Side-chain substitutions in a minibinder against CheW

The target was the chemotaxis protein CheW from Sphingorhabdus soli.

Target sequence: MERLYLIAQLAGTRVALRSSDVDSVVIVRNVTPVPQTQPHLVGLFALRSRVMTLIDARVVVGADTAAHGADGDKAIVVKVGGHAYGIIADAVEDACFLDGEELPIRGKLSPGWRAIAEAMIEHAGETVLVVNPERLVNPPLAHAA

Starting binder sequence: MRIIRKERVYRDGEVVYELTLEDGSIVYVTEDQLEAEILFIFDEDGEPVYVIDSNGNVLKSRR

Predicted complex (target, then binder):
């Protein structure tokens, strides 16, 4: 059975997100910083009728220590716990149907990546991580390196 | 496939956009949705039906 995925690059790594987790991809503008937040939170972004919290995946996986400004970046809009969040992406490549199986993760992953990745899937002859946006929004707190 | 017509219309007292696809299908979207770089359209069961990009390209689900 074919399933629809969004292929993106997060923190320099190509990943897949299941379409059931994704609402849209938008360009971020006029981000409002939030001063007393966790390091992976960039700030707030308002679309016409929606306000969403922006997440910096680089911080979540341990590639950076603090979020950076995001104006002009693409954000993958996801819904977690009834709230909208934007995951800042390095690139968004394609939305495509993949007919391969999701496989257990094999090989070495940093603790940050292991915390958010759930599976692997083949895309265009490459194996990519399938990541769970809920874990990006609420990263496992217990010691993500 | 592609969007072949985009028309601003009133529906249930609000402004929306009526998109006509190459296969004759009609999709209604809001102005916010039109601004998305990639937009996922879901059916009433929560399954994706279309993916629409900012260039008017549409990918239809094979359900």
């Amino acid at each position: 059975m074919e399933r629809l995925y969004l292929i993106a690059q997060l923190a320099g790594t190509r990943v897949a997100l299941r379409s059931s987790d994704v609402d849209s991809v938008v360009i971020v503008r006029n981000v409002t910083p939030v001063p007393q937040t966790q390091p992976h939170l960039v700030g707030l972004f308002a679309l016409r009728s929606r306000v969403m919290t922006l997440i910096d995946a680089r911080v979540v996986v341990g590639a950076d220590t603090a979020a950076h400004g995001a104006d002009g970046d693409k954000a993958i809009v996801v819904k977690v716990g009834g709230h909208a969040y934007g995951i800042i992406a390095d690139a968004v490549e394609d939305a495509c149907f993949l007919d391969g199986e999701e496989l257990p993760i094999r090989g070495k992953l940093s603790p940050g990546w292991r915390a958010i990745a759930e599976a692997m899937i083949e895309h265009a002859g490459e194996t990519v991580l399938v990541v769970n946006p809920e874990r990006l929004v609420n990263p496992p707190l217990a010691h993500a390196a | 496939m592609r969007i072949i017509r985009k028309e601003r219309v009133y529906r249930d007292g609000e402004v929306v956009y009526e998109l006509t696809l190459e296969d004759g299908s009609i999709v209604y979207v809001t102005e916010d949705q039109l601004e998305a770089e990639i937009l996922f359209i879901f059916d009433e069961d929560g399954e994706p039906v279309y993916v629409i990009d900012s260039n008017g390209n549409v990918l239809k689900s094979r359900r």

All structures and outcomes here were computed, so each verdict reflects a predicted interface and not a measured affinity.

The first step, Phe42Trp, was disfavored by the calculation. Phe42, on the binder's fourth strand, had only grazed the target's Ser19 and Val22. With tryptophan the binder could not be placed reliably. The larger ring may have been hard to accommodate, but there were no dependable contacts to confirm this.

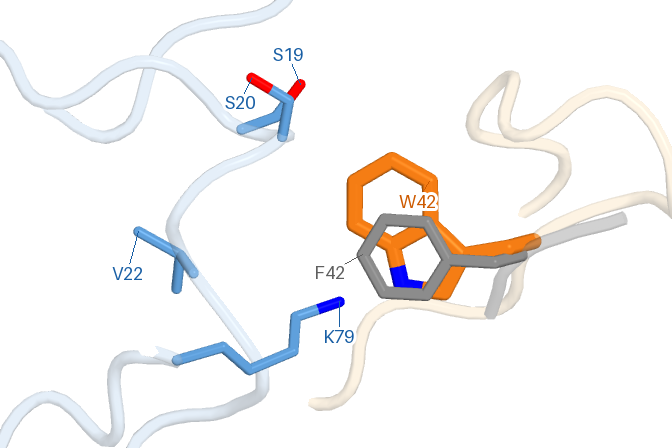
Phe42Trp near the target's Ser19, Ser20, Val22 and Lys79, with the old side chain gray, the new one orange and target residues blue. Throughout, dashed lines are the polar contacts of just the one model drawn; the text follows the consensus of the predictions, so the two can differ.

Glu31Gln, in the binder's first helix, left the result essentially unchanged. Glutamate had lain against the target's Arg48 and formed a salt bridge with it. The neutral amide kept only the packing, which suggested that the charge was dispensable. The starting sequence remained the working design.

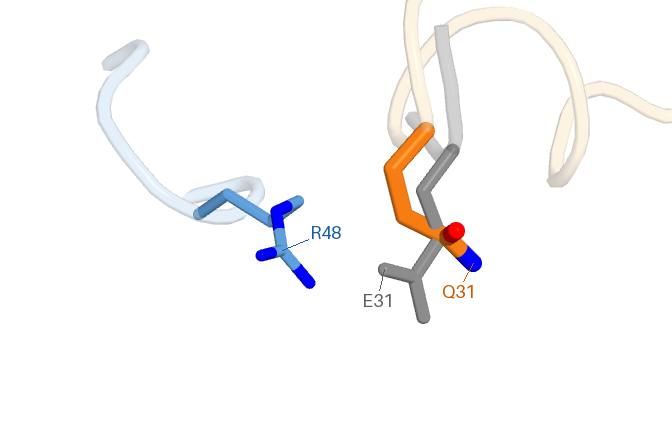
Glu31Gln with the target's Arg48.

The calculation favored Phe42His. Where the phenyl ring had made only glancing contact, histidine hydrogen-bonded to the target backbone at Ser19 and Val22. A compact ring with polar nitrogens probably suited these backbone groups better than phenylalanine or the bulkier tryptophan. The binder's Phe40 and Pro48 also traded contact with the target's Leu4 for Ala95 and Ser19, respectively. His42 entered the working design.

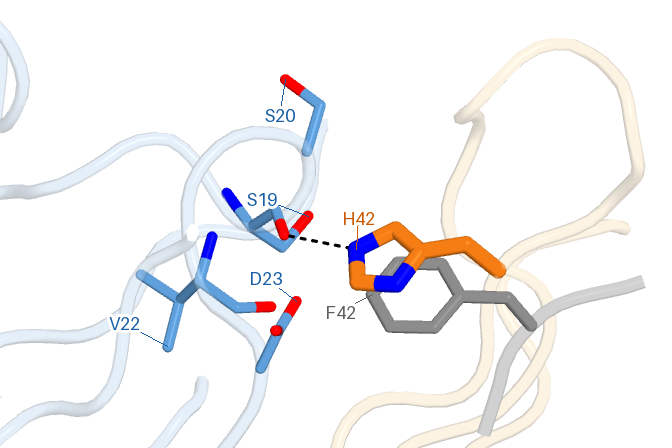
Phe42His with the target's Ser19, Ser20, Val22 and Asp23.

Ile3Val made no appreciable difference and was not kept. Neither residue at this binder loop position touched the target consistently, so the missing methyl group presumably mattered little, although some contacts came and went elsewhere.

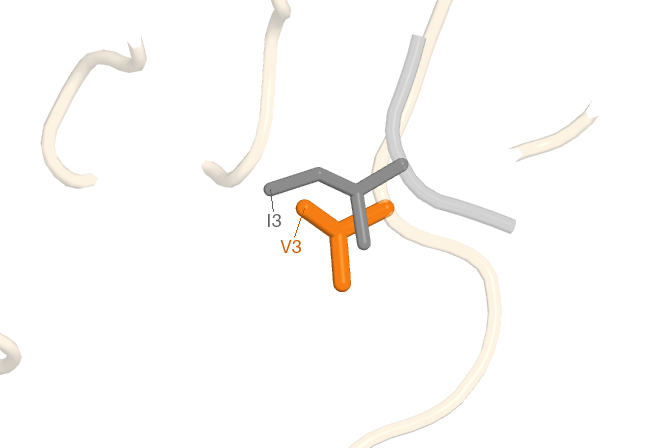
Ile3Val, with no target residue near enough to be drawn.

Thr30Asp was likewise neutral. Threonine, in the loop before the binder's first helix, had no persistent partner, and aspartate only brushed the target's Ser49 and Arg50. The new carboxylate formed no salt bridge, and the working design kept threonine.

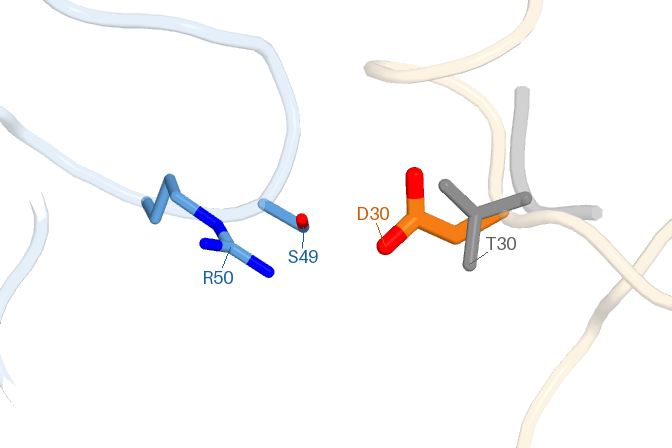
Thr30Asp with the target's Ser49 and Arg50.

Phe40Leu was disfavored. On the binder's fourth strand, Phe40 had rested against the target's Leu6, Ser19, Val22, Asp23 and Ala95 while making a main-chain hydrogen bond with Asp23. Leucine preserved that bond and reached Leu4, but gave up the packing with Leu6, Asp23 and Ala95. The binder's His42 also lost its bond to Val22. The broad aromatic ring seemed to fill this site better and may have helped to position the histidine.

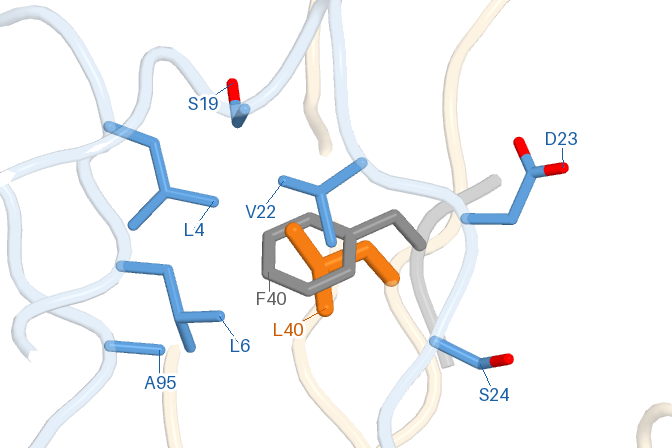
Phe40Leu among the target's Leu4, Leu6, Ser19, Val22, Asp23, Ser24 and Ala95.

Next door, Leu39Gln was neither favored nor disfavored. Leucine had skimmed the target's Asp23 and Ser24, whereas glutamine hydrogen-bonded to the Asp23 backbone. Meanwhile the binder's Asp32 lost contact with the target's Leu47. The added bond brought no net gain, and the mutation was dropped.

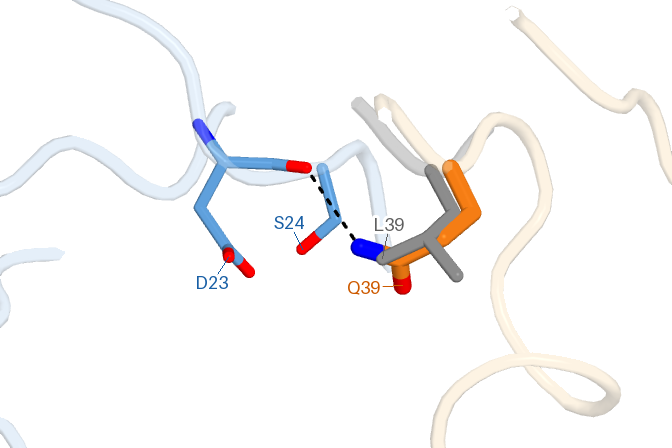
Leu39Gln with the target's Asp23 and Ser24.

With Glu31Trp the result again held level, and glutamate was retained. Tryptophan lay against the target's Arg48, and a backbone hydrogen bond took the place of the salt bridge. Since glutamate, glutamine and tryptophan all served, contact with the arginine appeared to matter more than charge pairing, if this position mattered much at all.

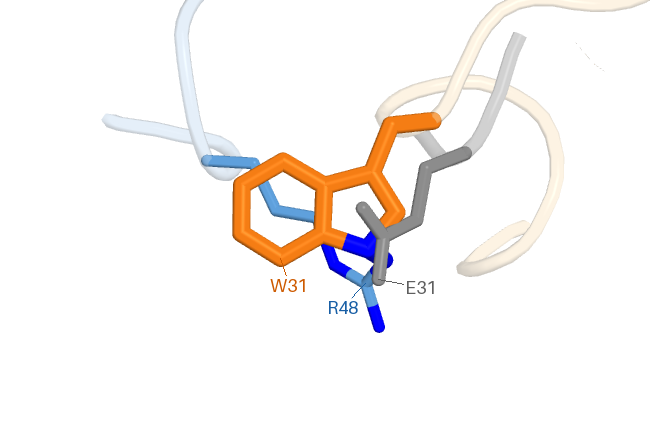
Glu31Trp with the target's Arg48.

The calculation disfavored Glu37Asn. Both residues joined the binder's fourth strand to the target's Val25 through main-chain hydrogen bonding, but only glutamate also lay across Val25 and Ile27. Asparagine is shorter by a methylene and probably could not cover these nonpolar side chains, although the loss of charge may also have contributed.

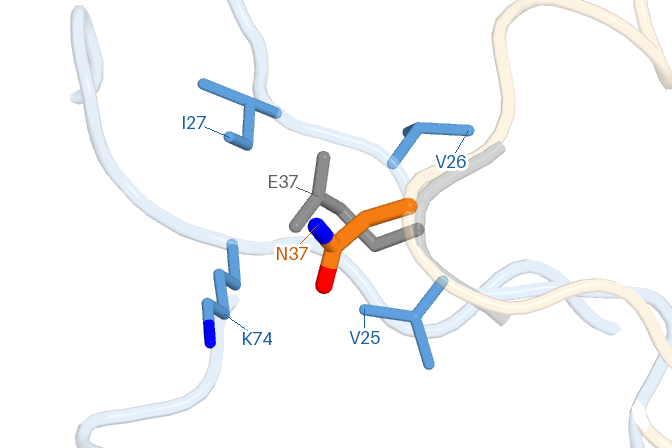
Glu37Asn with the target's Val25, Val26, Ile27 and Lys74.

Lys60Trp, on the binder's sixth strand, had no clear effect and was set aside. Lysine had lightly touched the target's Phe97. Tryptophan settled against the target's Leu4, while the binder's Val51 lost both Leu4 and Ala95, so one nonpolar contact may simply have replaced others.

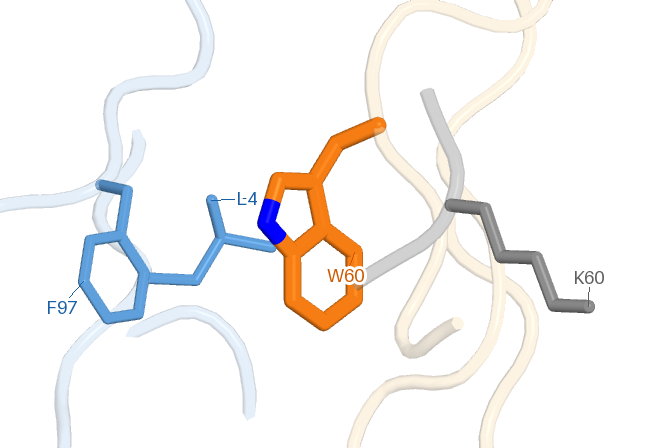
Lys60Trp near the target's Leu4 and Phe97, with the old binder superimposed on the new pose.

Ile38Pro was disfavored. Isoleucine, in the binder's fourth strand, had made both side-chain contact and a main-chain hydrogen bond with the target's Val25. With proline the binder shifted, bringing this position against the target's Leu6, Asp94 and Ala95, and the binder's Glu31 and Asp32 lost their hold on Arg48. Proline lacks an amide hydrogen and fits poorly in a paired strand, which likely explained the disruption.

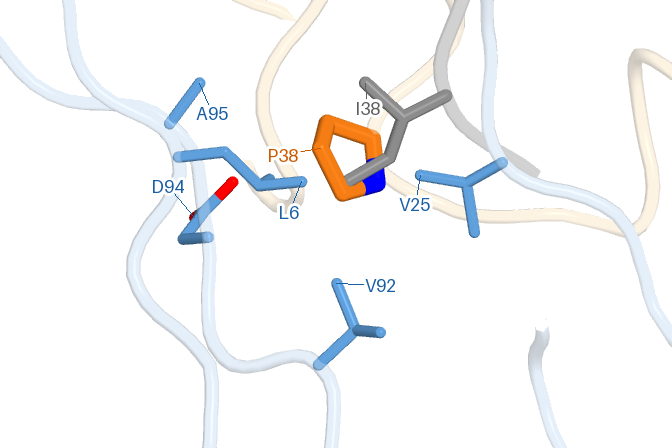
Ile38Pro with the target's Leu6, Val25, Val92, Asp94 and Ala95.

Pro48Ala, in a binder loop, was favored and joined His42 in the working design. Proline had pressed against the target's Ser19 and Ser20, whereas alanine only grazed Leu4 and Ser19, so local contacts did not explain the gain. Elsewhere, the binder's Glu37 reached Val26, and its Lys60 met Leu4 and hydrogen-bonded to the Ala95 backbone, although its Val51 lost Leu4. A less constrained loop may have let the binder settle differently.

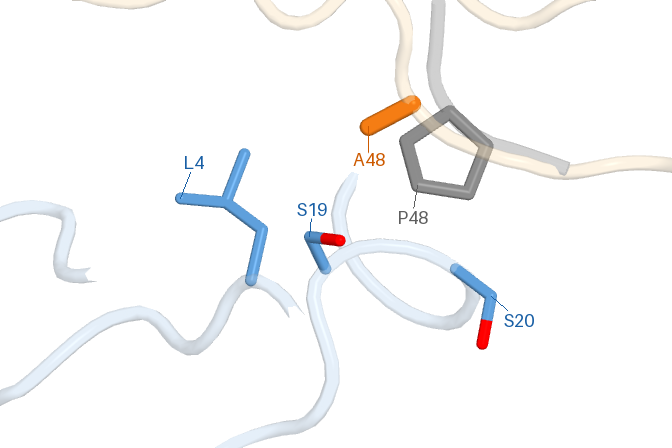
Pro48Ala with the target's Leu4, Ser19 and Ser20.

The calculation also favored Asp32Tyr, in the binder's first helix. Aspartate had lain against the target's Leu47 and Arg48. Tyrosine kept Leu47, extended to Arg50 and Met52, and hydrogen-bonded to Asp23, as the binder's Gln33 now did too. A large ring tipped with a hydroxyl plausibly suited this nonpolar patch with a carboxylate at its edge. The contacts just gained by Glu37 and Lys60 disappeared, but Tyr32 was carried forward.

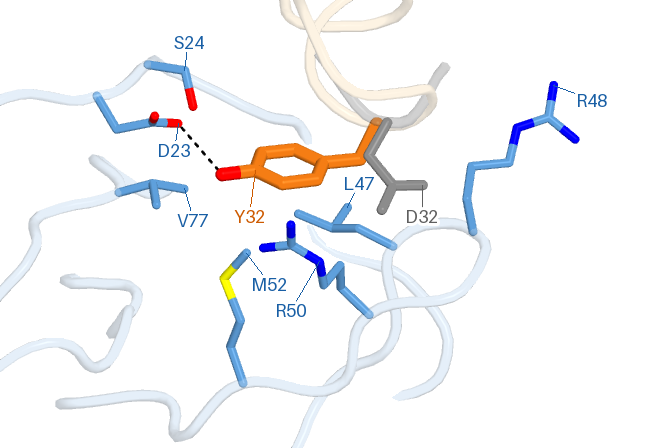
Asp32Tyr among the target's Asp23, Ser24, Leu47, Arg48, Arg50, Met52 and Val77.

Thr30Asp, tried again in this background, was favored. Threonine had been in marginal contact with the target's Arg50, but aspartate formed salt bridges with Arg50 and Lys79, and the binder's Glu35 came to rest on Leu47. The same mutation had been neutral before Ala48 and Tyr32 were present, so those changes had probably brought the loop within reach of the basic residues. Asp30 was added to the working design.

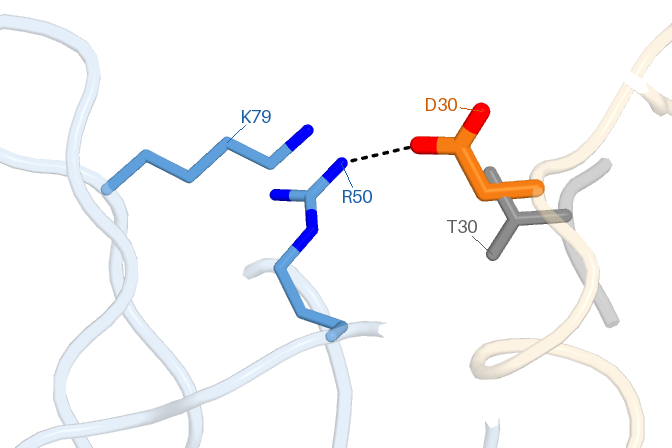
Thr30Asp with the target's Arg50 and Lys79.

Arg62Tyr, in the binder's C-terminal tail, was disfavored. Arginine had hydrogen-bonded to the backbone of the target's Glu2 and lain along Phe97, while tyrosine found no lasting partner. The binder also lost the contact of Lys60 with Phe97 and the salt bridge of Glu31 with Arg48, and new packing against Leu4 and Asp94 evidently did not compensate.

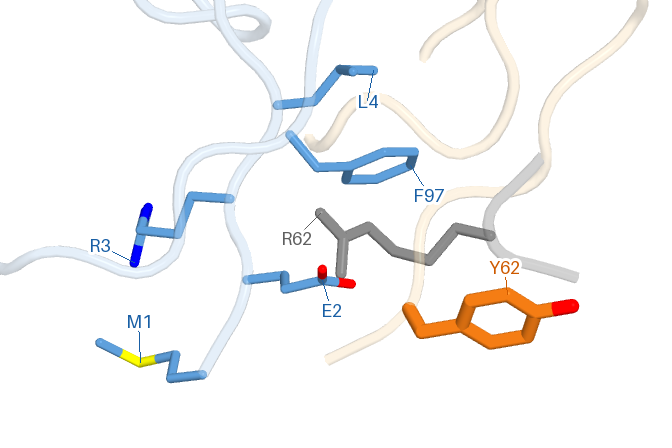
Arg62Tyr near the target's Met1, Glu2, Arg3, Leu4 and Phe97.

Arg62Trp was disfavored as well. The indole made only faint contact with the target's Met1, Glu2, Arg3 and Phe97, and the backbone hydrogen bond was gone. The binder's Lys60 again left Phe97, and its Asp53 came close to the like-charged Asp94 of the target. Neither aromatic residue seemed able to match arginine's flexible reach to both a backbone carbonyl and a ring, so Arg62 stayed.

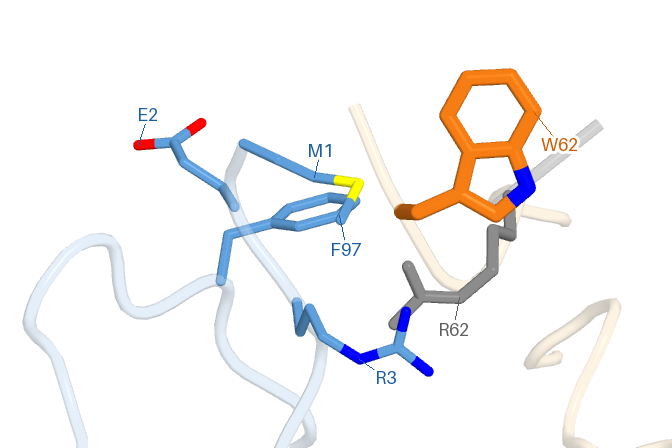
Arg62Trp near the target's Met1, Glu2, Arg3 and Phe97, with the old binder superimposed on the new pose.

The best design overall carried Thr30Asp/Asp32Tyr/Phe42His/Pro48Ala. The calculation favored it over the starting binder by a large margin and modelled its interface with confidence.

Final binder sequence: MRIIRKERVYRDGEVVYELTLEDGSIVYVDEYQLEAEILFIHDEDGEAVYVIDSNGNVLKSRR

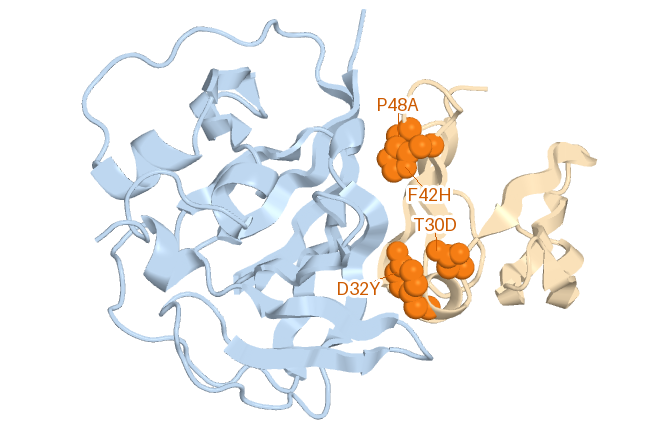
The final complex, with the target pale blue, the binder pale orange and the side chains that differ from the start as orange spheres.

Against this target, the predictions favor a binder strand whose main chain pairs with the target's Asp23 and Val25. Along that strand, they favor a side chain at 37 long enough to cover Val25 and Ile27, a strand-compatible residue such as isoleucine at 38, an aromatic ring at 40 over Leu6, Val22 and Ala95, and a compact polar ring at 42 for the backbone of Ser19 and Val22. Beyond it, they favor tyrosine at binder position 32 to span Leu47, Met52 and Asp23, alanine over proline at 48, and arginine at 62 for Glu2 and Phe97. With those in place, a carboxylate at 30 is preferred for the target's Arg50 and Lys79. Binder positions 3, 31, 39 and 60 tolerated the replacements tried. The predictions argue against proline in the paired strand, smaller side chains at 37 or 40, tryptophan at 42, and aromatic residues at 62.